The binder covers a patch of helices, strands and loops on an AAA+ ATPase domain-containing protein from Poales. This surface mixes charged side chains, hydrophobic ones and exposed backbone. The binder is a 63-residue minibinder with an acidic N-terminal loop, followed by strands and a helix.

The target sequence: MAAAPSRCLLVTGPPGVGKTTLVMRVFEALRAYHPHLSIRGFYTREVRESGERVGFEVVTLDGRSGPLASSKVSSCESFTWPTVGKYKVDIASFELLALPELQVKEDTDLFIIDEVGKMELFCSAFFPAVMRVIESNIPVLATIPAPRLGRDIPGVARLRNHPGAVIDTLNTGNRDAMREGIYNQLSSLLQKR

The starting binder: NNDDDNDKEDAEEDVDLSKYTWKYVPGSDQYMGFRVDPETGDLRGYLLSAEETAEFLRLKAAQ

Modelled complex:
Amino acid sequence: MAAAPSRCLLVTGPPGVGKTTLVMRVFEALRAYHPHLSIRGFYTREVRESGERVGFEVVTLDGRSGPLASSKVSSCESFTWPTVGKYKVDIASFELLALPELQVKEDTDLFIIDEVGKMELFCSAFFPAVMRVIESNIPVLATIPAPRLGRDIPGVARLRNHPGAVIDTLNTGNRDAMREGIYNQLSSLLQKR
Amino acid sequence: NNDDDNDKEDAEEDVDLSKYTWKYVPGSDQYMGFRVDPETGDLRGYLLSAEETAEFLRLKAAQ
């Protein structure tokens, strides 16, 4: 087995390039053509009010959702939440929704993690959970941010340099080809299991 | 297809790291910084980059 296929696929690229869209299109295709697969994890999406982005939420693959970060929160509890940019990060909500979906179970066929990024990494239990998933050898499709100004977040750098990971860099010219390639890789891996 | 991408990253300008209180997070080998914004009262969070972590530790060792 000199060239075993990678089981940890990391998609990176600049903000706004379509990483979440790619991951969700792959998930939808896998669900449609392989409905018996147990796929766990989460994705993140923006929240808009009157056309203006006011935050982000985490959505589990079984459809539960809750806040990740918001510019419109002013509760007493939110004064203890870290602010990143204009957004207060609701670490407790993220932890409650995301971490149970990263528990390694024998019947899980694939993990999807969108995104291992700055806001999520304020949850101190998150990165260890991500590493347990990667080291379980269950296939993983995850997104990570590109380095900003040549600087990389330490947890993201460790994933980028992980020997079991293959990194695909998404840009506006390769989105369709990359989506199809990732789908075909995962479909092939999962059929032989 | 085209506008579903989330943009959770923000531009960070020159940040005075000496204004932050730093907490080491062993699980991810990261330093998390916290600072109360004097204008808003908000708790500003910062994660040192890998490069900033190396510089931070180098400066601490020189004291």

Every structure and outcome described here is computed, and none is measured. Each trial edits the binder, starting from the best design so far, and is judged against that design.

## Trial 1: The helix

After alanine 50 to isoleucine, the predicted interface with the target is plausibly far more stable. The binder's Ala50 makes only a backbone hydrogen bond with the target's Asp152. Ile50 keeps it and also packs against Asp152 and Pro154, while the binder's Leu47 gains contact with the target's Ile153. The branched side chain probably covers surface that a methyl group cannot reach. This edit is carried forward.

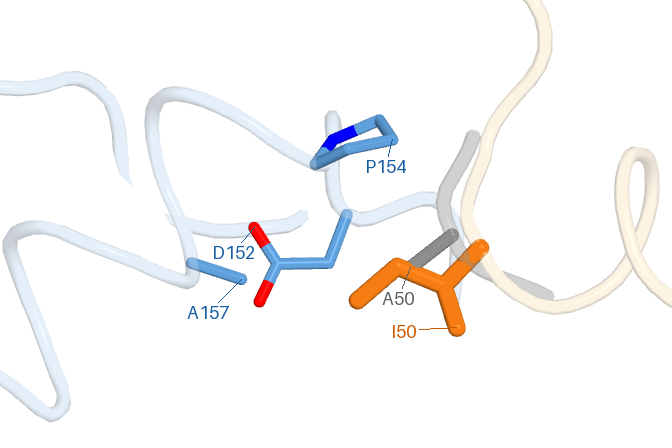
Alanine 50 to isoleucine beside the target's Asp152, Pro154 and Ala157, with the old side chain gray, the new one orange and target residues blue. Throughout, dashed lines are the polar contacts of just the one model drawn; the description keeps to bonds found in a majority of the models.

## Trial 2: Loop and third strand

Introduce aspartate 7 to glutamate, lysine 8 to glutamate and leucine 47 to phenylalanine, and what you get is a predicted decline in binding. The binder's Lys8 forms salt bridges with the target's Glu115 and Glu120, hydrogen-bonds to Thr44 and packs against Phe56. Glu8 holds no lasting contact, and the binder shifts position. Placing a negative charge beside two glutamates likely outweighs the contacts that Glu7 and Phe47 add with the target's Arg148 and Leu121, respectively. The edits are dropped.

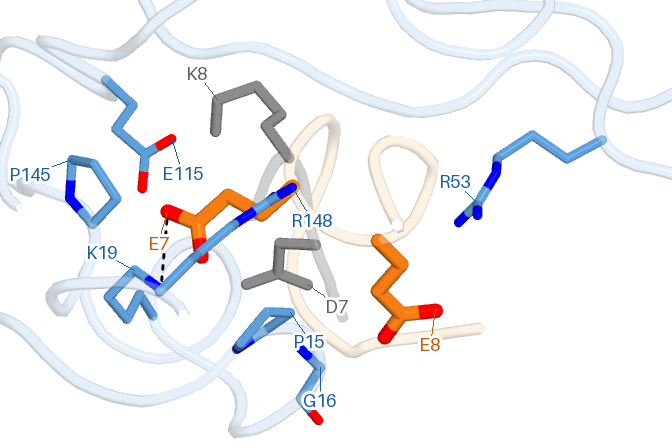
Lysine 8 and aspartate 7 to glutamate near the target's Arg53, Glu115 and Arg148, with the old binder laid onto the new pose.

## Trial 3: Three loop positions

The predicted outcome of asparagine 6 to glutamine, aspartate 7 to phenylalanine and glutamate 9 to leucine is a large loss of binding. The original residues only graze the target, around Phe56, Pro15 and Arg148, yet the variant cannot be placed with confidence. Trading two acids for hydrophobic groups may suit this charged region poorly, but the contacts do not settle the cause. None is kept.

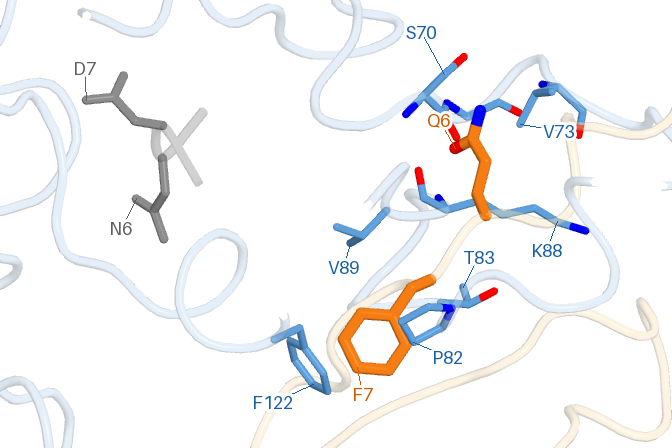
Asparagine 6 to glutamine and aspartate 7 to phenylalanine, laid onto the earlier pose, with the target's Pro82, Thr83 and Lys88.

## Trial 4: Positions 6, 9 and 47

Once asparagine 6 to aspartate, glutamate 9 to asparagine and leucine 47 to isoleucine are introduced, the modelled interaction strengthens. Both loop positions go from glancing contact to specific bonds. The binder's Asp6 forms a salt bridge with the target's Lys86 and a backbone hydrogen bond to Arg53. Asn9 hydrogen-bonds to the target's Glu115 and the backbone of Lys118; an amide can donate a bond to an acid that glutamate would repel. On the third strand, Ile47 keeps the target's Phe122 and trades Lys118 and Ile153 for Leu121. The credit cannot be divided, and all three are carried forward.

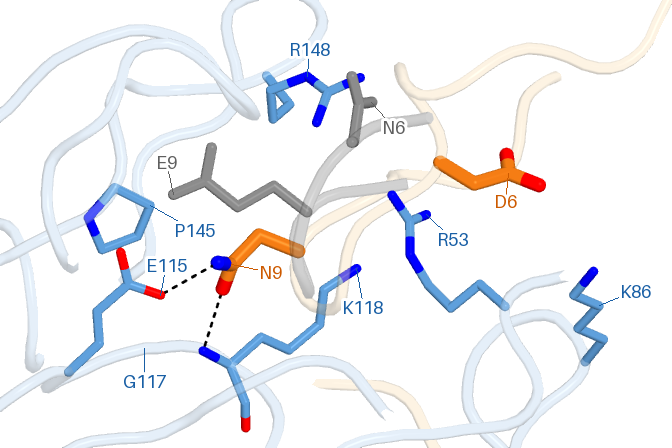
Glutamate 9 to asparagine and asparagine 6 to aspartate, with the target's Arg53, Lys86, Glu115 and Lys118.

## Trial 5: Positions 4, 48 and 52

Aspartate 4 to glutamate, leucine 48 to alanine and glutamate 52 to tyrosine give what is predicted to be a much poorer binder. Position 4 stays free of the target, and position 48 still only brushes its Pro154. In the helix, however, Tyr52 cannot replace the salt bridge from Glu52 to the target's Arg151. The binder's Gly45 and Ile50 also lose their backbone bonds to the target's Thr83 and Asp152, suggesting that the loosening spreads. The edits are discarded.

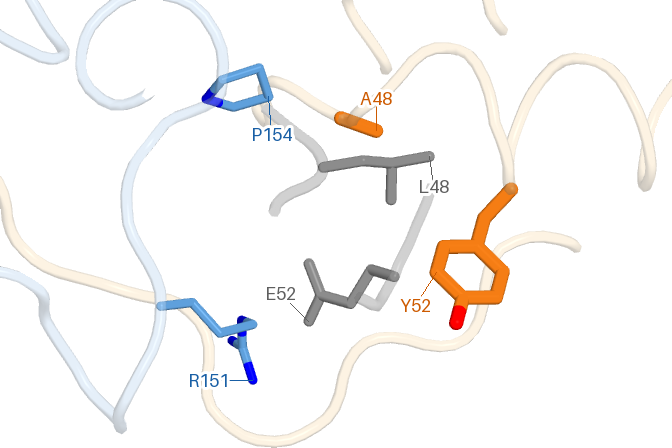
Leucine 48 to alanine and glutamate 52 to tyrosine, with the target's Arg151 and Pro154.

## Trial 6: From strand into loop

The model says that glycine 45 to phenylalanine, leucine 48 to isoleucine and serine 49 to tryptophan greatly weaken the interface. No reliable binding position emerges. Beforehand, the binder's Gly45 pairs backbone to backbone with the target's Thr83, and Ser49 rests against its Arg151. Large rings may not fit where the chains approach so closely, though no edit is tested alone. All are dropped.

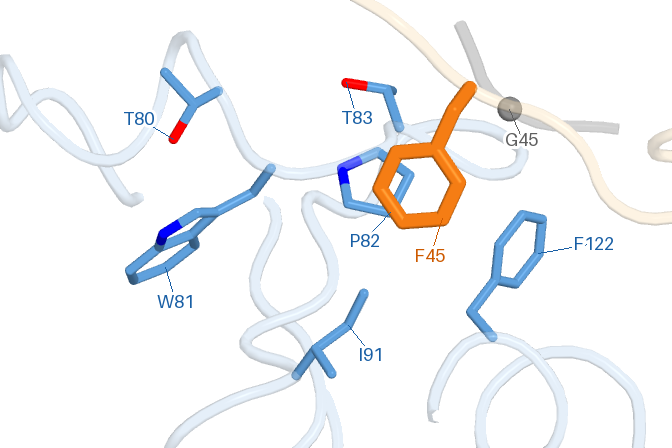
Glycine 45 to phenylalanine, laid onto the earlier pose, beside the target's Trp81, Pro82, Thr83 and Phe122.

## Trial 7: Positions 9, 27 and 50

After asparagine 9 to glutamate, glycine 27 to glutamate and isoleucine 50 to alanine, the predicted interface is plausibly less stable. Two of these restore starting residues. The binder's Glu9 lies against the target's Lys118 but lacks the hydrogen bonds of Asn9, and Ala50 gives up the packing on the target's Asp152 and Pro154. New contacts from Glu27 to the target's Ser124 and Pro128 apparently do not compensate. The best design so far stands.

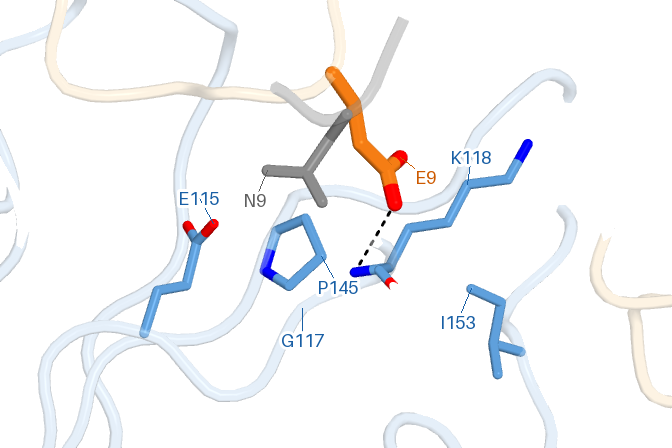
Asparagine 9 to glutamate, with the target's Glu115, Lys118 and Pro145.

## Trial 8: The strands and a turn

Introduce glycine 27 to methionine, methionine 32 to tryptophan and arginine 44 to threonine, and the predicted result is a steep decline in binding. The variant finds no convincing placement. Previously, the binder's Met32 packs on the target's Phe122, and Arg44 lies against Thr83 while bonding to the backbone of Gly85. Rigid tryptophan may crowd the first site, and threonine may be too short for the second. The edits are not kept.

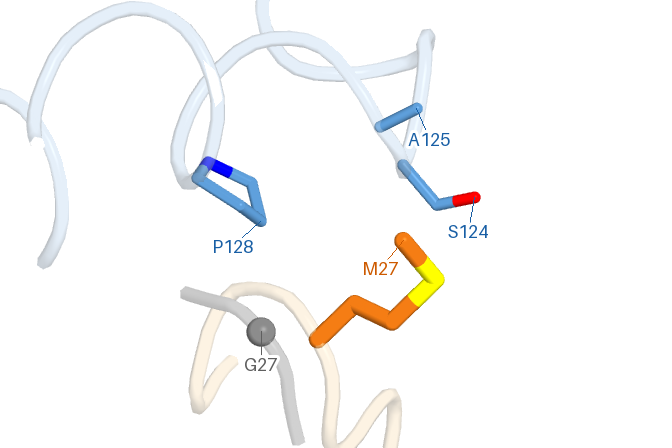
Glycine 27 to methionine near the target's Ser124, Ala125 and Pro128.

## Trial 9: Around the helix start

The computed outcome of leucine 48 to arginine, isoleucine 50 to methionine and glutamate 52 to aspartate is a severe loss of binding. Where the binder sits becomes uncertain, so any explanation is tentative. Arg48 adds positive charge in the region of the target's Arg151, flexible Met50 may cover its Pro154 less snugly, and Asp52 keeps the charge for the salt bridge but shortens its reach. All are set aside.

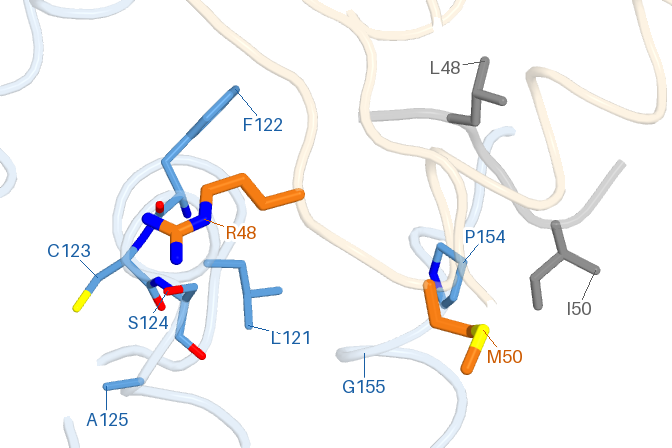
Isoleucine 50 to methionine and leucine 48 to arginine, laid onto the earlier pose, with the target's Leu121, Phe122 and Pro154.

## Trial 10: Positions 12, 13 and 46

Once glutamate 12 to lysine, glutamate 13 to tryptophan and tyrosine 46 to asparagine are in place, the predicted interaction weakens. The binder's Glu12 backbone and Tyr46 both hydrogen-bond to the target's Arg151. Lys12 and Trp13 make no persistent contact, and Asn46 bonds to the target's Lys118 instead. The binder's Ile47 picks up a backbone bond to Arg151, but removing two acids near this basic surface probably costs more. The edits are dropped.

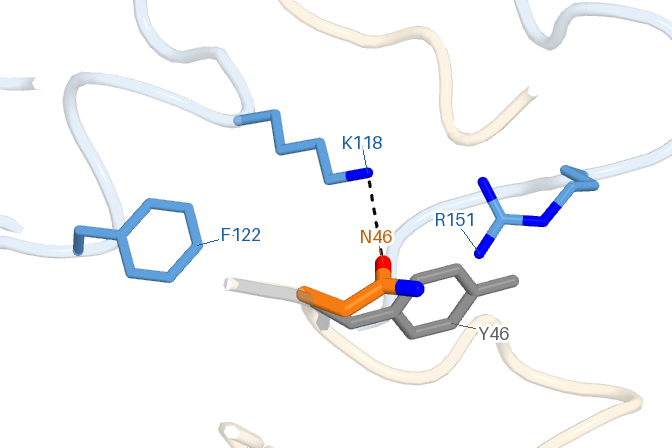
Tyrosine 46 to asparagine, with the target's Lys118, Phe122 and Arg151.

## Trial 11: The second strand

With tyrosine 31 to tryptophan, the binder is predicted to be on par with the best design so far. Neither ring engages the target steadily, which likely explains why small gains elsewhere are all that change. A bigger side chain adds little if it has no partner. Tyr31 stays.

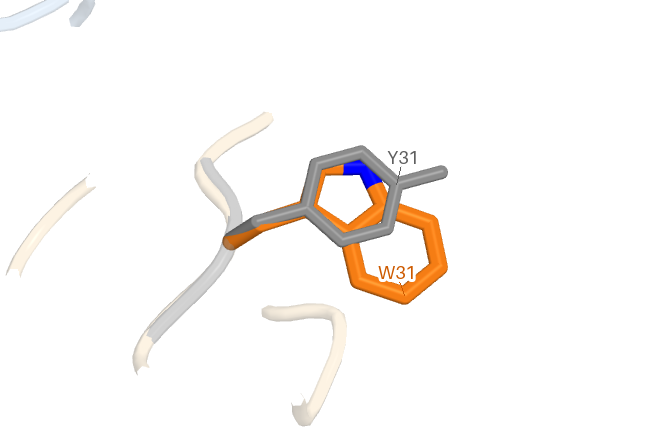
Tyrosine 31 to tryptophan, with no target residue close enough to be drawn.

## Trial 12: Positions 5, 17 and 25

The model says that aspartate 5 to valine, leucine 17 to tyrosine and valine 25 to aspartate strengthen the interface. Asp5 only skims the target's Arg53, whereas Val5 bonds to it through the backbone, as the binder's Asp6 did before. Position 17 remains out of contact, and Asp25 touches the target's Ser124 as valine did. The loop rearranges, bringing the binder's Asp6 onto the target's Pro15 and Asp7 onto Tyr87. These exchanges do not clearly explain the gain. All three edits are carried forward.

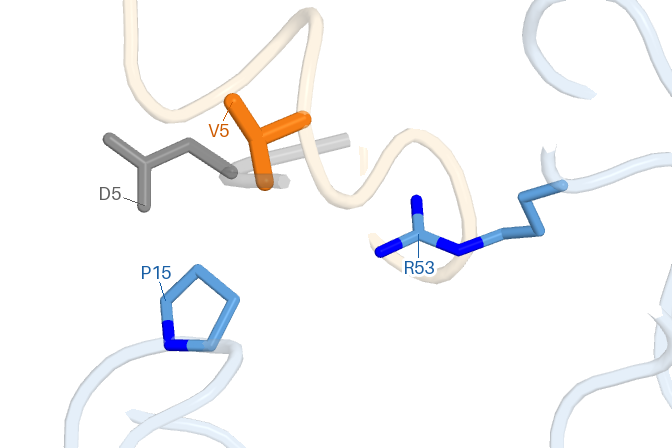
Aspartate 5 to valine, with the target's Pro15 and Arg53.

## Trial 13: Second strand and helix

After glutamine 30 to arginine, isoleucine 50 to phenylalanine and glutamate 52 to histidine, the computed interface is plausibly far less stable. No dependable arrangement of the complex is found. The binder's Gln30 and Ile50 both pack on the target's Pro154, and Gln30 also bonds to the backbone of Leu121. Enlarging both may overfill that space, while His52 lacks the negative charge that pairs with the target's Arg151. None is retained.

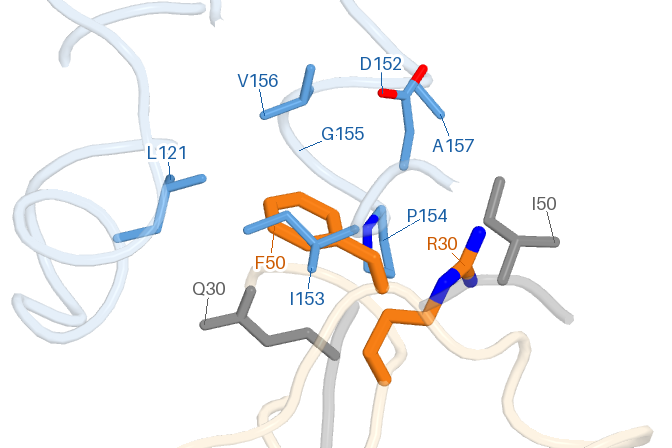
Isoleucine 50 to phenylalanine and glutamine 30 to arginine, laid onto the earlier pose, with the target's Leu121, Pro154 and Ala157.

## Trial 14: Positions 7, 48 and 51

Introduce aspartate 7 to glutamate, leucine 48 to asparagine and glutamate 51 to aspartate, and you get a sharp predicted decline in binding. The binder's position is unresolved. In the best design so far, Asp7 touches the target's Gly85 and Tyr87, Glu51 leans on Arg151, and Leu48 hardly meets the target. Every trial altering Leu48 has fared much worse, so it may support the binder's own fold, but it never changes alone. The edits are dropped.

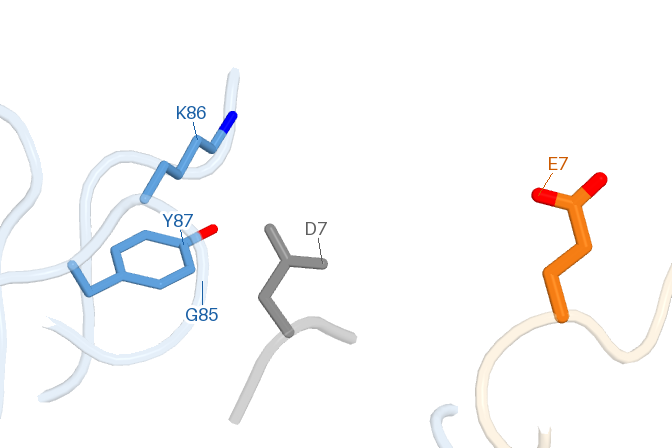
Aspartate 7 to glutamate, laid onto the earlier pose, beside the target's Gly85, Lys86 and Tyr87.

## Trial 15: Positions 5, 7 and 27

The predicted outcome of valine 5 to isoleucine, aspartate 7 to glutamate and glycine 27 to serine is no real change in binding. The longer Glu7 forms a salt bridge with the target's Arg53 and a hydrogen bond to Tyr87, and Ser27 bonds to the backbone of its Ser124. Meanwhile Ile5 loses the bond to Arg53, and the binder's Asp25 leaves Ser124. Gains and losses seem to cancel, so the best design so far stays. Glu7 is tolerated here, which points toward the other edits in trials 2 and 14.

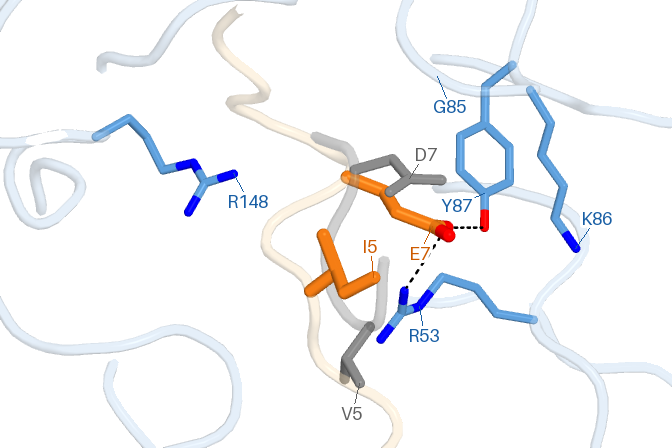
Aspartate 7 to glutamate and valine 5 to isoleucine, with the target's Arg53, Tyr87 and Arg148.

## Trial 16: Positions 6, 8 and 29

Once aspartate 6 to asparagine, lysine 8 to glutamine and aspartate 29 to glycine are introduced, the modelled interaction weakens greatly. The binder's Gln8 still packs on the target's Phe56 and Met119 and hydrogen-bonds to Glu120, but both salt bridges vanish. The binder shifts, with Asn6 moving to the target's Thr20, Arg45 and Glu46, while Gly29 makes no stable contact. Together with trial 2, this suggests that position 8 needs a positive charge. The edits are discarded.

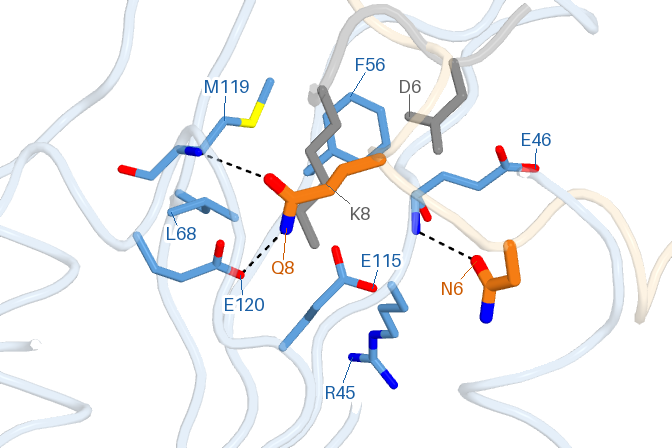
Lysine 8 to glutamine and aspartate 6 to asparagine, with the target's Arg45, Phe56, Glu115 and Glu120.

## Trial 17: Positions 3, 10 and 28

Aspartate 3 to glutamate, aspartate 10 to tryptophan and serine 28 to leucine yield a binder expected to be far poorer than the best design so far. Position 3 remains unengaged, and Leu28 meets the target's Phe127 as serine did. Trp10 packs on the target's Arg148 but loses the backbone bond from Asp10 to Lys118. The binder's Lys8, Ala11 and Glu12 also lose contacts, so the bulky ring probably disturbs the loop. None is kept.

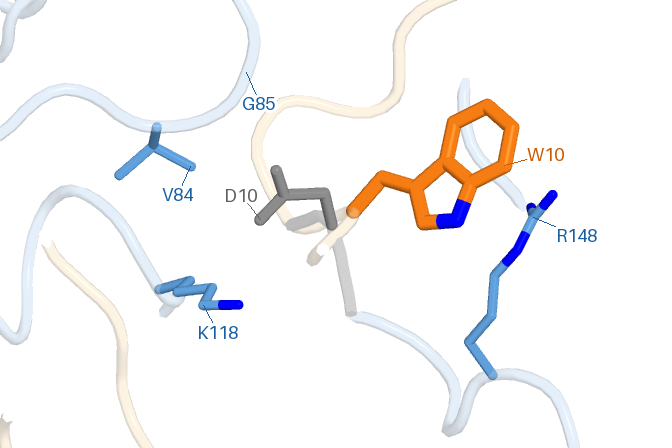
Aspartate 10 to tryptophan, with the target's Gly85, Lys118 and Arg148.

## What this target wants

The best design overall comes from trial 12 and is predicted to bind far better than the start. It carries Val5, Asp6, Asn9, Tyr17, Asp25, Ile47 and Ile50.

Its sequence: NNDDVDDKNDAEEDVDYSKYTWKYDPGSDQYMGFRVDPETGDLRGYILSIEETAEFLRLKAAQ

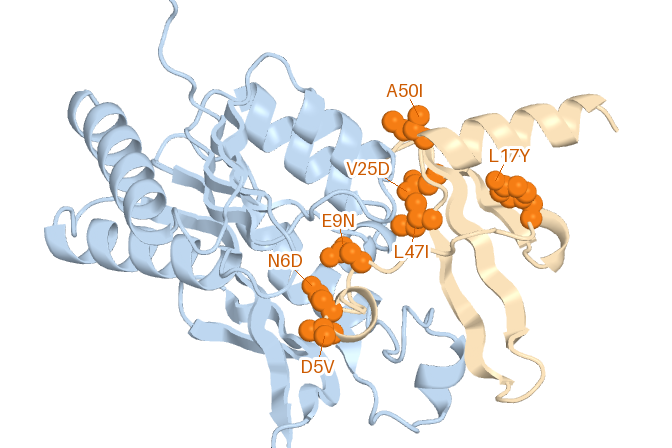
The final complex, with the target pale blue, the binder pale orange and side chains that differ from the start as orange spheres.

In the binder's N-terminal loop, the predictions favor lysine at position 8, between the target's Glu115 and Glu120, with small polar neighbors such as Asn9 and Asp10. In the strands, they favor keeping the backbone pairing of Leu43 and Gly45 with the target's Thr83, and hydrophobic residues at 32, 34 and 47 around its Phe122. In the helix, they favor isoleucine at 50 against the target's Pro154 and glutamate at 52 facing its Arg151. Only Ile50 is supported by an edit made alone.

The predictions disfavor removing the charge at binder position 8, replacing Leu48 or Glu52, and putting large rings at closely fitted sites such as 10, 45 and 50. Each of those warnings is an inference from edits made in groups.